The target is HUB1, a small ubiquitin-like modifier from fungi of the order Sordariales, and the binder is a nanobody.

Target sequence: MIIVTVNDRLGTKAQIPALPSDTIKQFKVMVAMKIGREPHEILLKRQGERPFKDILTLSEYGISNGVQIDLEVDAGD

Starting nanobody: QVQLQESGGGLVQAGGSLRLSCAASGRTFIILAMGWFRQAPGKEREFVATVFRSSGNTVYADFVKGRFTLSRDNAKNMVYLQMNSLKPEDTAVYYCGAIATRDPDDLSLARWYWGQGTQVTVSS

Structure prediction before any mutation:
Amino acid sequence: MIIVTVNDRLGTKAQIPALPSDTIKQFKVMVAMKIGREPHEILLKRQGERPFKDILTLSEYGISNGVQIDLEVDAGD
Amino acid sequence: QVQLQESGGGLVQAGGSLRLSCAASGRTFIILAMGWFRQAPGKEREFVATVFRSSGNTVYADFVKGRFTLSRDNAKNMVYLQMNSLKPEDTAVYYCGAIATRDPDDLSLARWYWGQGTQVTVSS
Repeated sequence: MIIVTVNDRLGTKAQIPALPSDTIKQFKVMVAMKIGREPHEILLKRQGERPFKDILTLSEYGISNGVQIDLEVDAGD
Repeated sequence: QVQLQESGGGLVQAGGSLRLSCAASGRTFIILAMGWFRQAPGKEREFVATVFRSSGNTVYADFVKGRFTLSRDNAKNMVYLQMNSLKPEDTAVYYCGAIATRDPDDLSLARWYWGQGTQVTVSS
């Protein structure tokens, strides 16, 4: 089990326990519950990069324990 | 459609404990995640704790600081929130919330479902 930090636009950090084998899709459900959004509204990315693809895993993106990633919520940001 | 029913709220003195329960029922849906939120008068609803179906992982809000424990009974589609060391600032209506879908492979079909809430009052 790893702990992944997501940072929202307000500077709030959330720590999400996950498995390296979790898909981005599965991880989005975890984030959605914590922030009160629907999973399809969530974009996860590294700064300056395209959003992570739902079908790939945390490990395929090199996301390990203590990694921080950016959280963006859908709609005209 | 999924219906959520909370129970276990009430009045307790500071330092006390309560156990909240939430049962999910309805037509054939897959619960992806299920947990608890709270709303105090004049405040926005805030996340408390959740558990995820696929991993069994639990996530807690920072203010919990080990005082609350979320557990799950998959066979009954129930979650429980054991709240210990309660403080007056924990006073709120506690809502059970779930993300459920008819197709777990398509997140565009996943929707929120909410219970009616249960009042927790912690006296000083």

The site centers on the HUB1 helix running from Lys25 to Ile35, flanked by the Gln15–Asp22 stretch and the Gly36–His40 turn. Numbering is sequential along each chain, with no antibody scheme applied. All structures and changes in binding here are computed, and none is measured. Each mutant is built on the running best and compared with it.

## Position 112 in CDR3

What does W112M do? The starting nanobody has no reliable docking position, so Trp112 has no contacts to assign.

The mutant ranks far higher and becomes the running best. Met112 lies against the target's Met33, Gly36 and Glu38, and hydrogen-bonds to Glu38 through the backbone. A slim, flexible side chain probably settles along this turn more easily than a rigid indole.

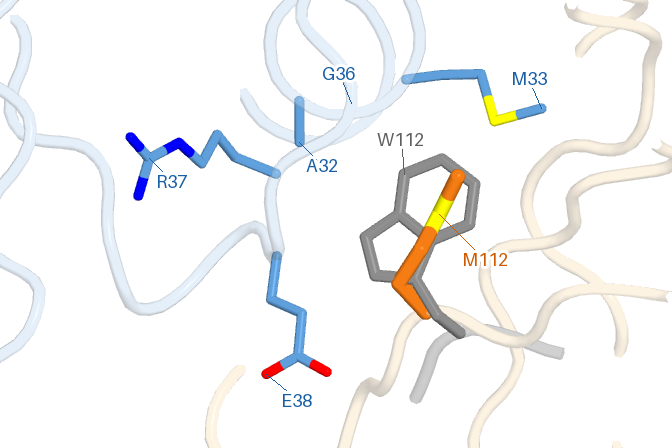
W112M beside the target's Met33, Gly36 and Glu38, with the old side chain gray, the new one orange and target residues blue. Each close-up shows one of several predicted models, with close polar atoms joined by dashes; some don't hold up in repeat predictions, and the text doesn't count them.

## An isomer in CDR1

How does L32I fare, given that Leu32 rests on the target's Val29?

It is predicted to impair binding. Ile32 still meets Val29, so the contacts offer no explanation, though branching nearer the backbone may suit the loop less well.

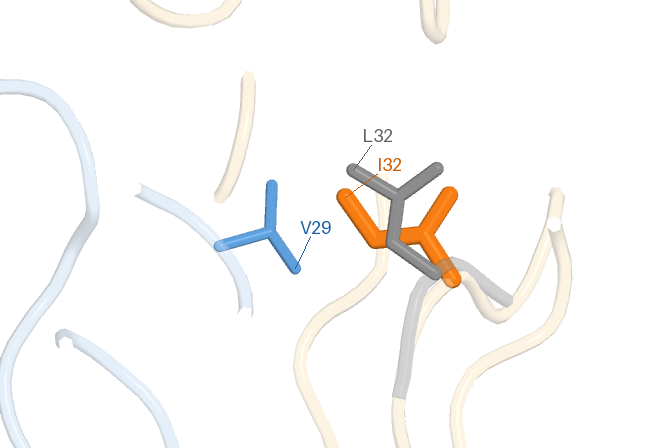
L32I next to the target's Val29.

## All three loops

What about A33S/S54T/D105K/L107F? Ala33 touches the target's Met33, and Ser54 its Gln26. Asp105 makes a backbone hydrogen bond to the target's Lys25, and Leu107 leans on its Lys25, Lys28 and Pro39.

The combination ranks far lower, and the model can no longer place the nanobody reliably. A new lysine near HUB1's lysines could be repulsive, but no single mutation can be blamed.

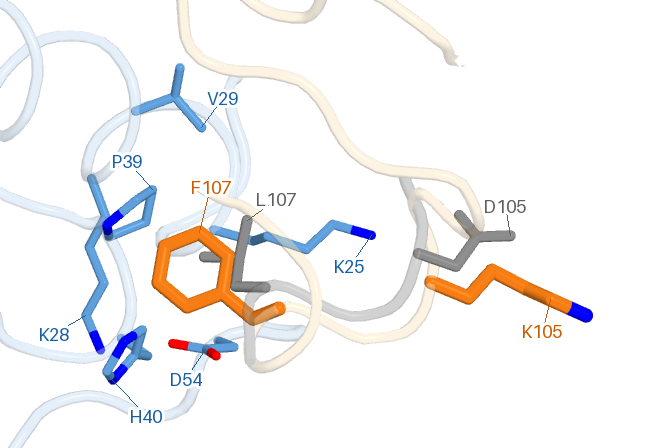
L107F and D105K, with the target's Lys25, Lys28, Pro39 and Asp54.

## A ring at 110

Ala110 sits against the target's Pro39. What happens with A110Y?

The predicted effect is neutral. Tyr110 also reaches the target's Lys25 and Val29, while the nanobody's Arg111 leaves Glu38 and its Pro104 takes over the Lys25 bond from Asp105. The gains and losses may simply cancel.

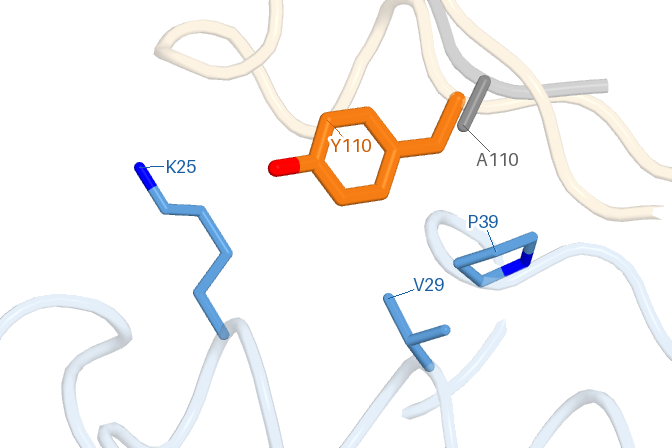
A110Y with the target's Lys25, Val29 and Pro39.

## The base of CDR3

Does G97N matter, when Gly97 only grazes the target's Met33?

It is predicted to be harmless. Asn97 stays just as marginal, and although the nanobody's Phe37 slips off Met33, there seems to be room for a modest polar side chain.

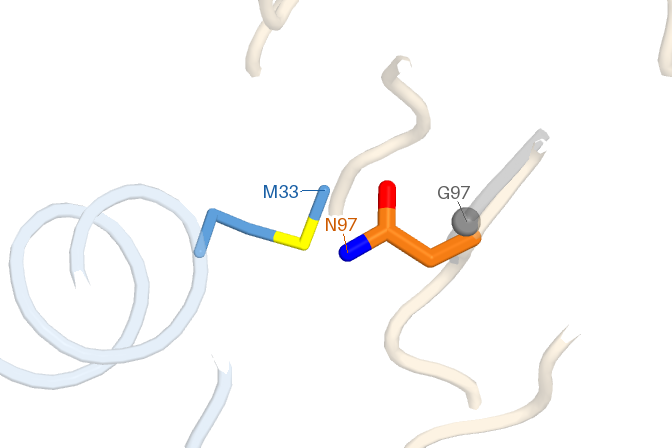
G97N near the target's Met33.

## Glycine 35

Gly35 also just brushes the target's Met33. How does G35L turn out?

This mutation is predicted to be very harmful, leaving no dependable docking position. Leucine may crowd the space Met33 occupies or disturb the nanobody's own packing.

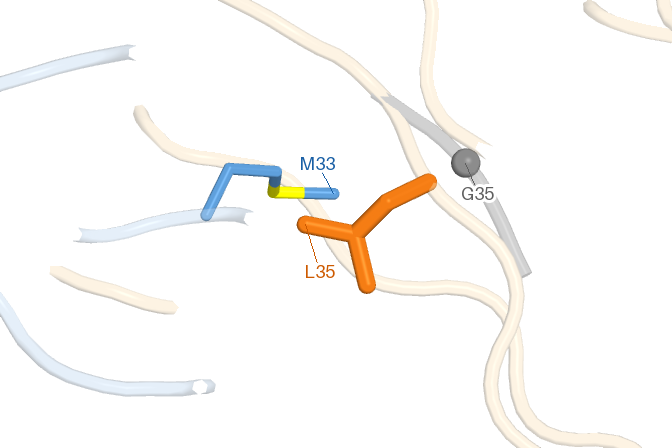
G35L near the target's Met33, with the mutant laid onto the earlier design's pose.

## Arginine 111

Arg111 lies along the target's Glu38. What follows from R111F?

Predicted binding weakens sharply. Phe111 still touches Glu38, but the nanobody's Asp105 loses its backbone bond to Lys25. The likely trouble is trading a flexible, positive side chain for a greasy ring beside an acid.

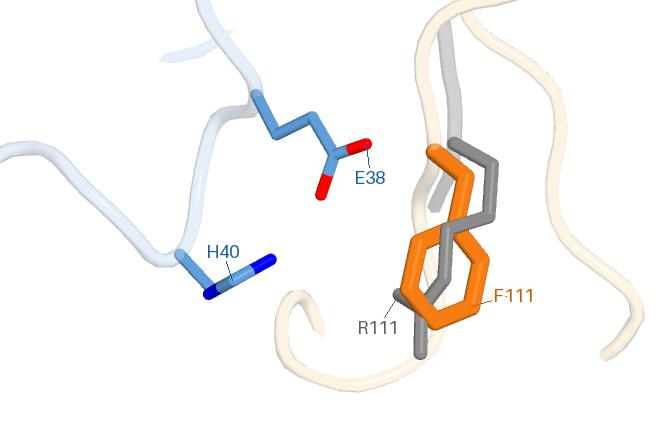
R111F with the target's Glu38 and His40.

## A longer acid

What does D105E do at a position that hydrogen-bonds to the target's Lys25 through the backbone?

The ranking hardly moves. Glu105 keeps that bond and adds a salt bridge to Lys25. Such pairs often yield little at a protein surface, where water already accommodates both charges.

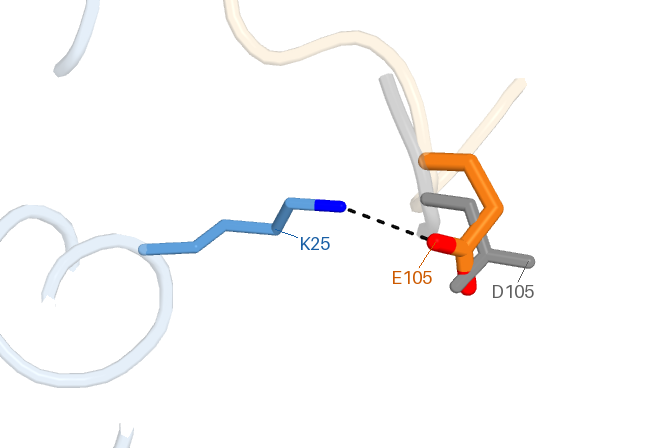
D105E beside the target's Lys25.

## Proline in CDR2

Thr50 contacts the target's Met33. How does the nanobody respond to T50P?

The mutant ranks lower. Pro50 makes no consistent contact, and the nanobody's Phe52 loses Met30 and Met33. Its Val51 and Arg53 pick up Met30, and Arg53 pairs with Asp22, without making up the difference. Proline probably distorts the strand and shifts the loop.

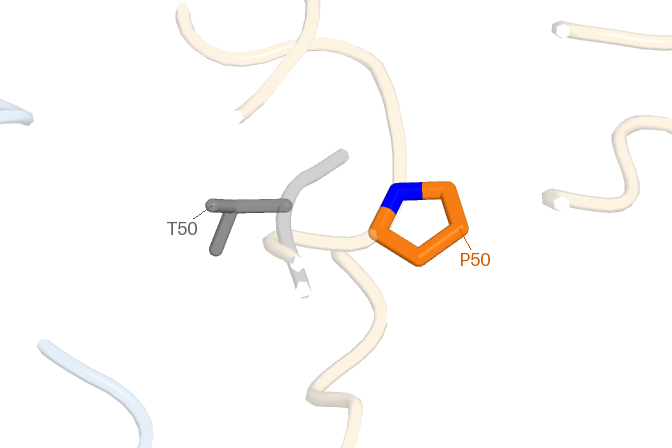
T50P with the old binder laid onto the new pose, and no target residue near enough to draw.

## Serine 54

What comes of S54H, where Ser54 touches the target's Gln26?

It is predicted to improve binding and joins W112M in the running best. His54 retains Gln26, reaches the target's Met30 and hydrogen-bonds to its Asp22. The imidazole plausibly suits this mixed patch by offering both a flat face and polar nitrogens.

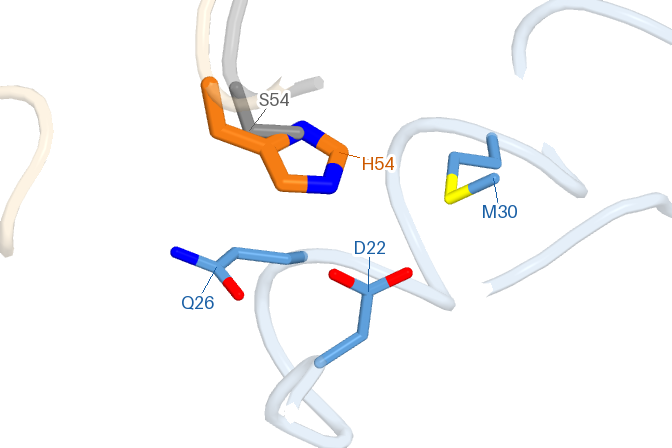
S54H among the target's Asp22, Gln26 and Met30.

## Tyrosine at 112

Met112 covers the target's Met33, Gly36 and Glu38, with a backbone bond to the last. What does M112Y bring?

The change is predicted to be harmful. Tyr112 keeps those contacts, adds Arg37 and hydrogen-bonds to the backbone of Met33, but the nanobody's Phe37 loses Gly36. The ring may win its contacts by pushing a neighbor away.

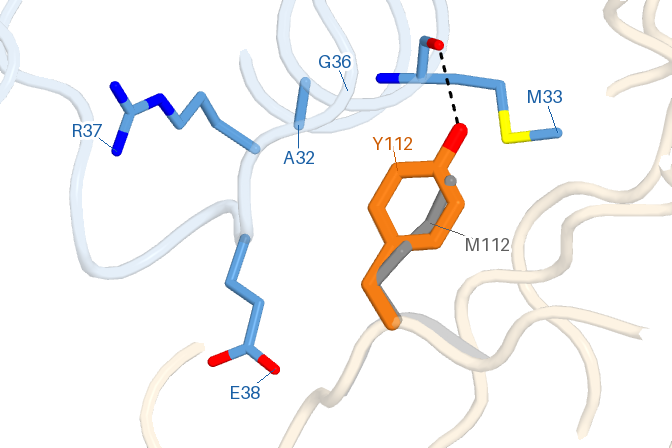
M112Y with the target's Met33, Gly36, Arg37 and Glu38.

## CDR2 and CDR3 together

How does F52G/N57F/G97S/L107P compare? Phe52 lies on the target's Val29, Met30 and Met33, while Asn57 has no stable partner. Gly97 skims the target's Met33, and Leu107 meets its Lys25, Lys28 and Pro39.

This mutant ranks higher, and all four mutations are carried forward. Phe57 spreads over the target's Met1, Pro17, Ala18 and Leu19. Gly52 and Ser97 make only glancing contact, and Pro107 keeps just Lys25. Elsewhere, the nanobody's Val59 gains Lys34, Ile99 gains Val29, and Pro104 replaces Asp105 in bonding to Lys25. Covering a fresh hydrophobic patch is an appealing explanation, but the mutations' separate effects are unknown.

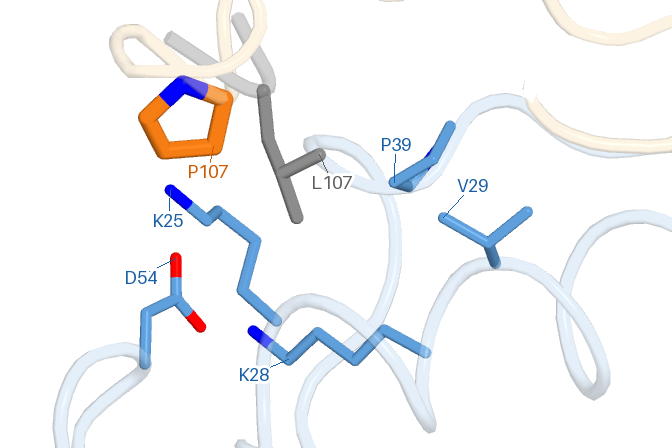
L107P with the target's Lys25, Lys28 and Pro39.

## Tryptophan at 112

In this remodeled interface, Met112 touches the target's Met33 and Gly36 and keeps its backbone bond to Glu38. What does the reversion M112W do?

It is predicted to impair binding severely. Trp112 contacts more of the turn, but bonds to the backbone of Arg37 instead of Glu38. The nanobody's Phe37 loses Met33 and Gly36, and its Arg111 stops lying against Glu38. As with tyrosine, bulk seems to displace the neighbors.

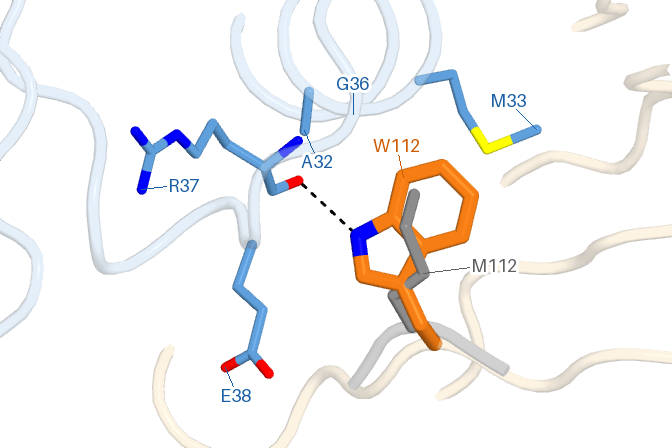
M112W with the target's Met33, Gly36, Arg37 and Glu38.

## A charge at 52

Gly52 makes only slight contact with the target's Met30. Where does G52R land?

It ranks about level with the running best. Arg52 lies on Met30 and forms a salt bridge with the target's Asp22, while the nanobody's His54 gives up its Asp22 bond and its packing against Gln26. The two side chains appear to compete for one patch.

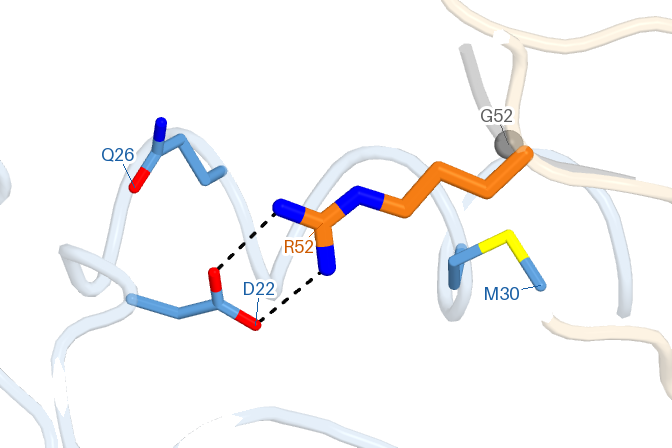
G52R with the target's Asp22, Gln26 and Met30.

## Isoleucine 99

Ile99 nestles among the target's Val29, Ala32, Met33 and Pro39. What is the effect of I99F?

A large drop in binding is predicted. Phe99 leaves Val29 and extends toward Arg37 and Glu38. The nanobody's Phe37, Pro104 and Ala110 lose their hold on Met33, Lys25 and Pro39, respectively, suggesting that the ring is too big for this hollow.

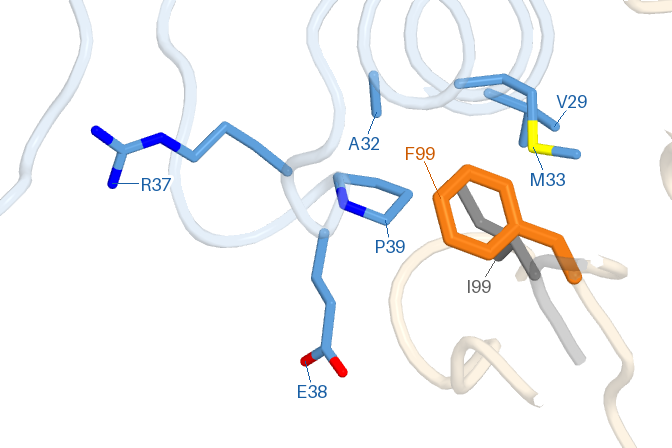
I99F among the target's Val29, Ala32, Met33, Glu38 and Pro39.

## One more carbon

What about V59I, with Val59 resting on the target's Ile16, Pro17 and Lys34?

Predicted binding is essentially unchanged. Ile59 keeps those partners and adds Met30, so either branched side chain seems to fit.

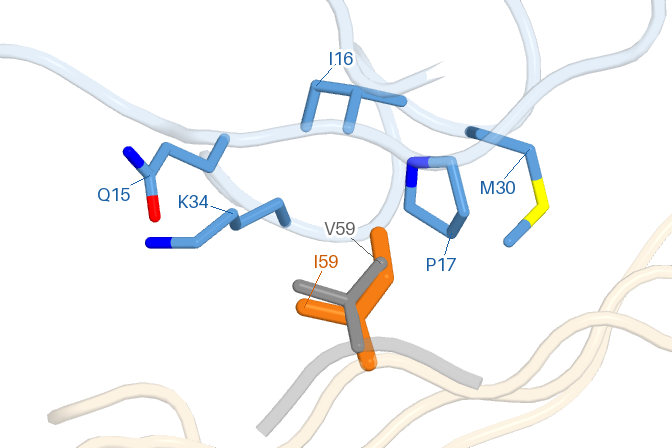
V59I with the target's Ile16, Pro17, Met30 and Lys34.

## Lysine at 111

Arg111 now both lies along the target's Glu38 and forms a salt bridge with it. How does R111K fare?

The swap is predicted to be harmless. Lys111 stays against Glu38 without the salt bridge. Given the phenylalanine result, a flexible, positive side chain may matter more than the exact pairing.

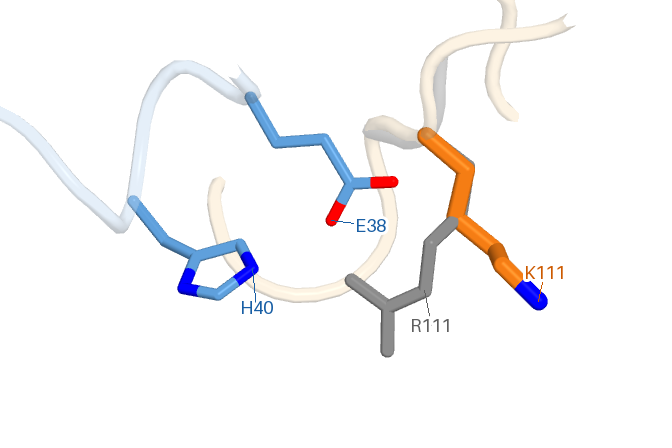
R111K with the target's Glu38 and His40.

## A set of aliphatic swaps

What does V51I/H54V/F57I/P104L do? Val51 grazes the target's Met30, and His54 hydrogen-bonds to its Asp22 and Gln26. Phe57 covers the target's Met1 and Pro17–Leu19, and Pro104 makes the backbone bond to its Lys25.

The set is predicted to weaken binding. Ile51 and Leu104 behave like their predecessors, but Val54 cannot make histidine's hydrogen bonds and Ile57 misses Met1. The nanobody's Phe37 and Val59 also lose Met33 and Lys34, respectively. The losses at 54 and 57 are plausible causes, though neither is tested alone.

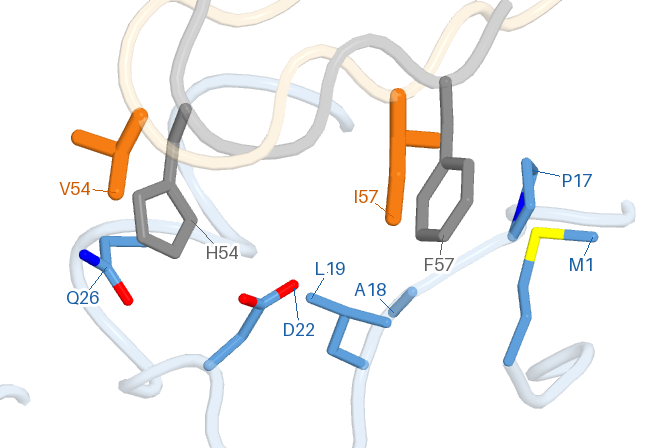
F57I and H54V with the target's Met1, Pro17, Leu19, Asp22 and Gln26.

## What HUB1 wants

The best design overall carries F52G/S54H/N57F/G97S/L107P/M112W's reverse, W112M. It ranks far above the start and has a confidently predicted interface.

Final nanobody: QVQLQESGGGLVQAGGSLRLSCAASGRTFIILAMGWFRQAPGKEREFVATVGRHSGFTVYADFVKGRFTLSRDNAKNMVYLQMNSLKPEDTAVYYCSAIATRDPDDPSLARMYWGQGTQVTVSS

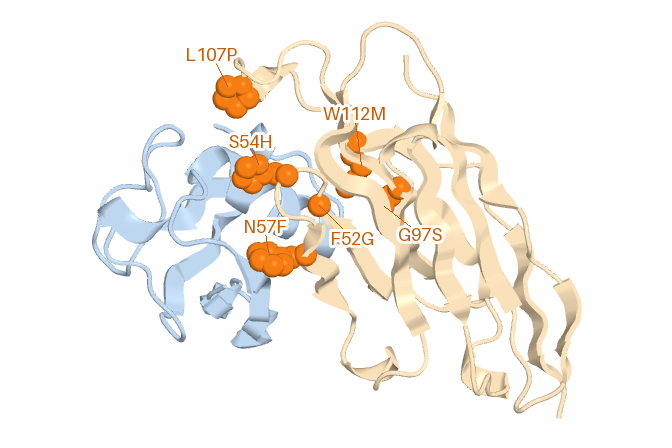
The whole final complex, with HUB1 pale blue, the nanobody pale orange and side chains that differ from the start as orange spheres.

The predictions favor a close, uncrowded fit around the target's Val29, Met33 and Gly36. On the nanobody, that means flexible methionine at 112, isoleucine at 99, leucine at 32, threonine at 50 and glycine at 35, with Ala33 and framework Phe37 also lining Met33.

Around that core, they favor histidine at 54 facing the target's Asp22 and Gln26, and arginine or lysine at 111 beside its Glu38. Phenylalanine at 57 over the target's Met1 and Pro17–Leu19 looks useful, though the evidence comes only from combined mutations. Valine or isoleucine serves at 59.

They disfavor aromatic rings at 99, 111 and 112, leucine at 35 and proline at 50. Extra contacts and salt bridges bring no reliable predicted gain, especially when they cost a neighboring residue its place.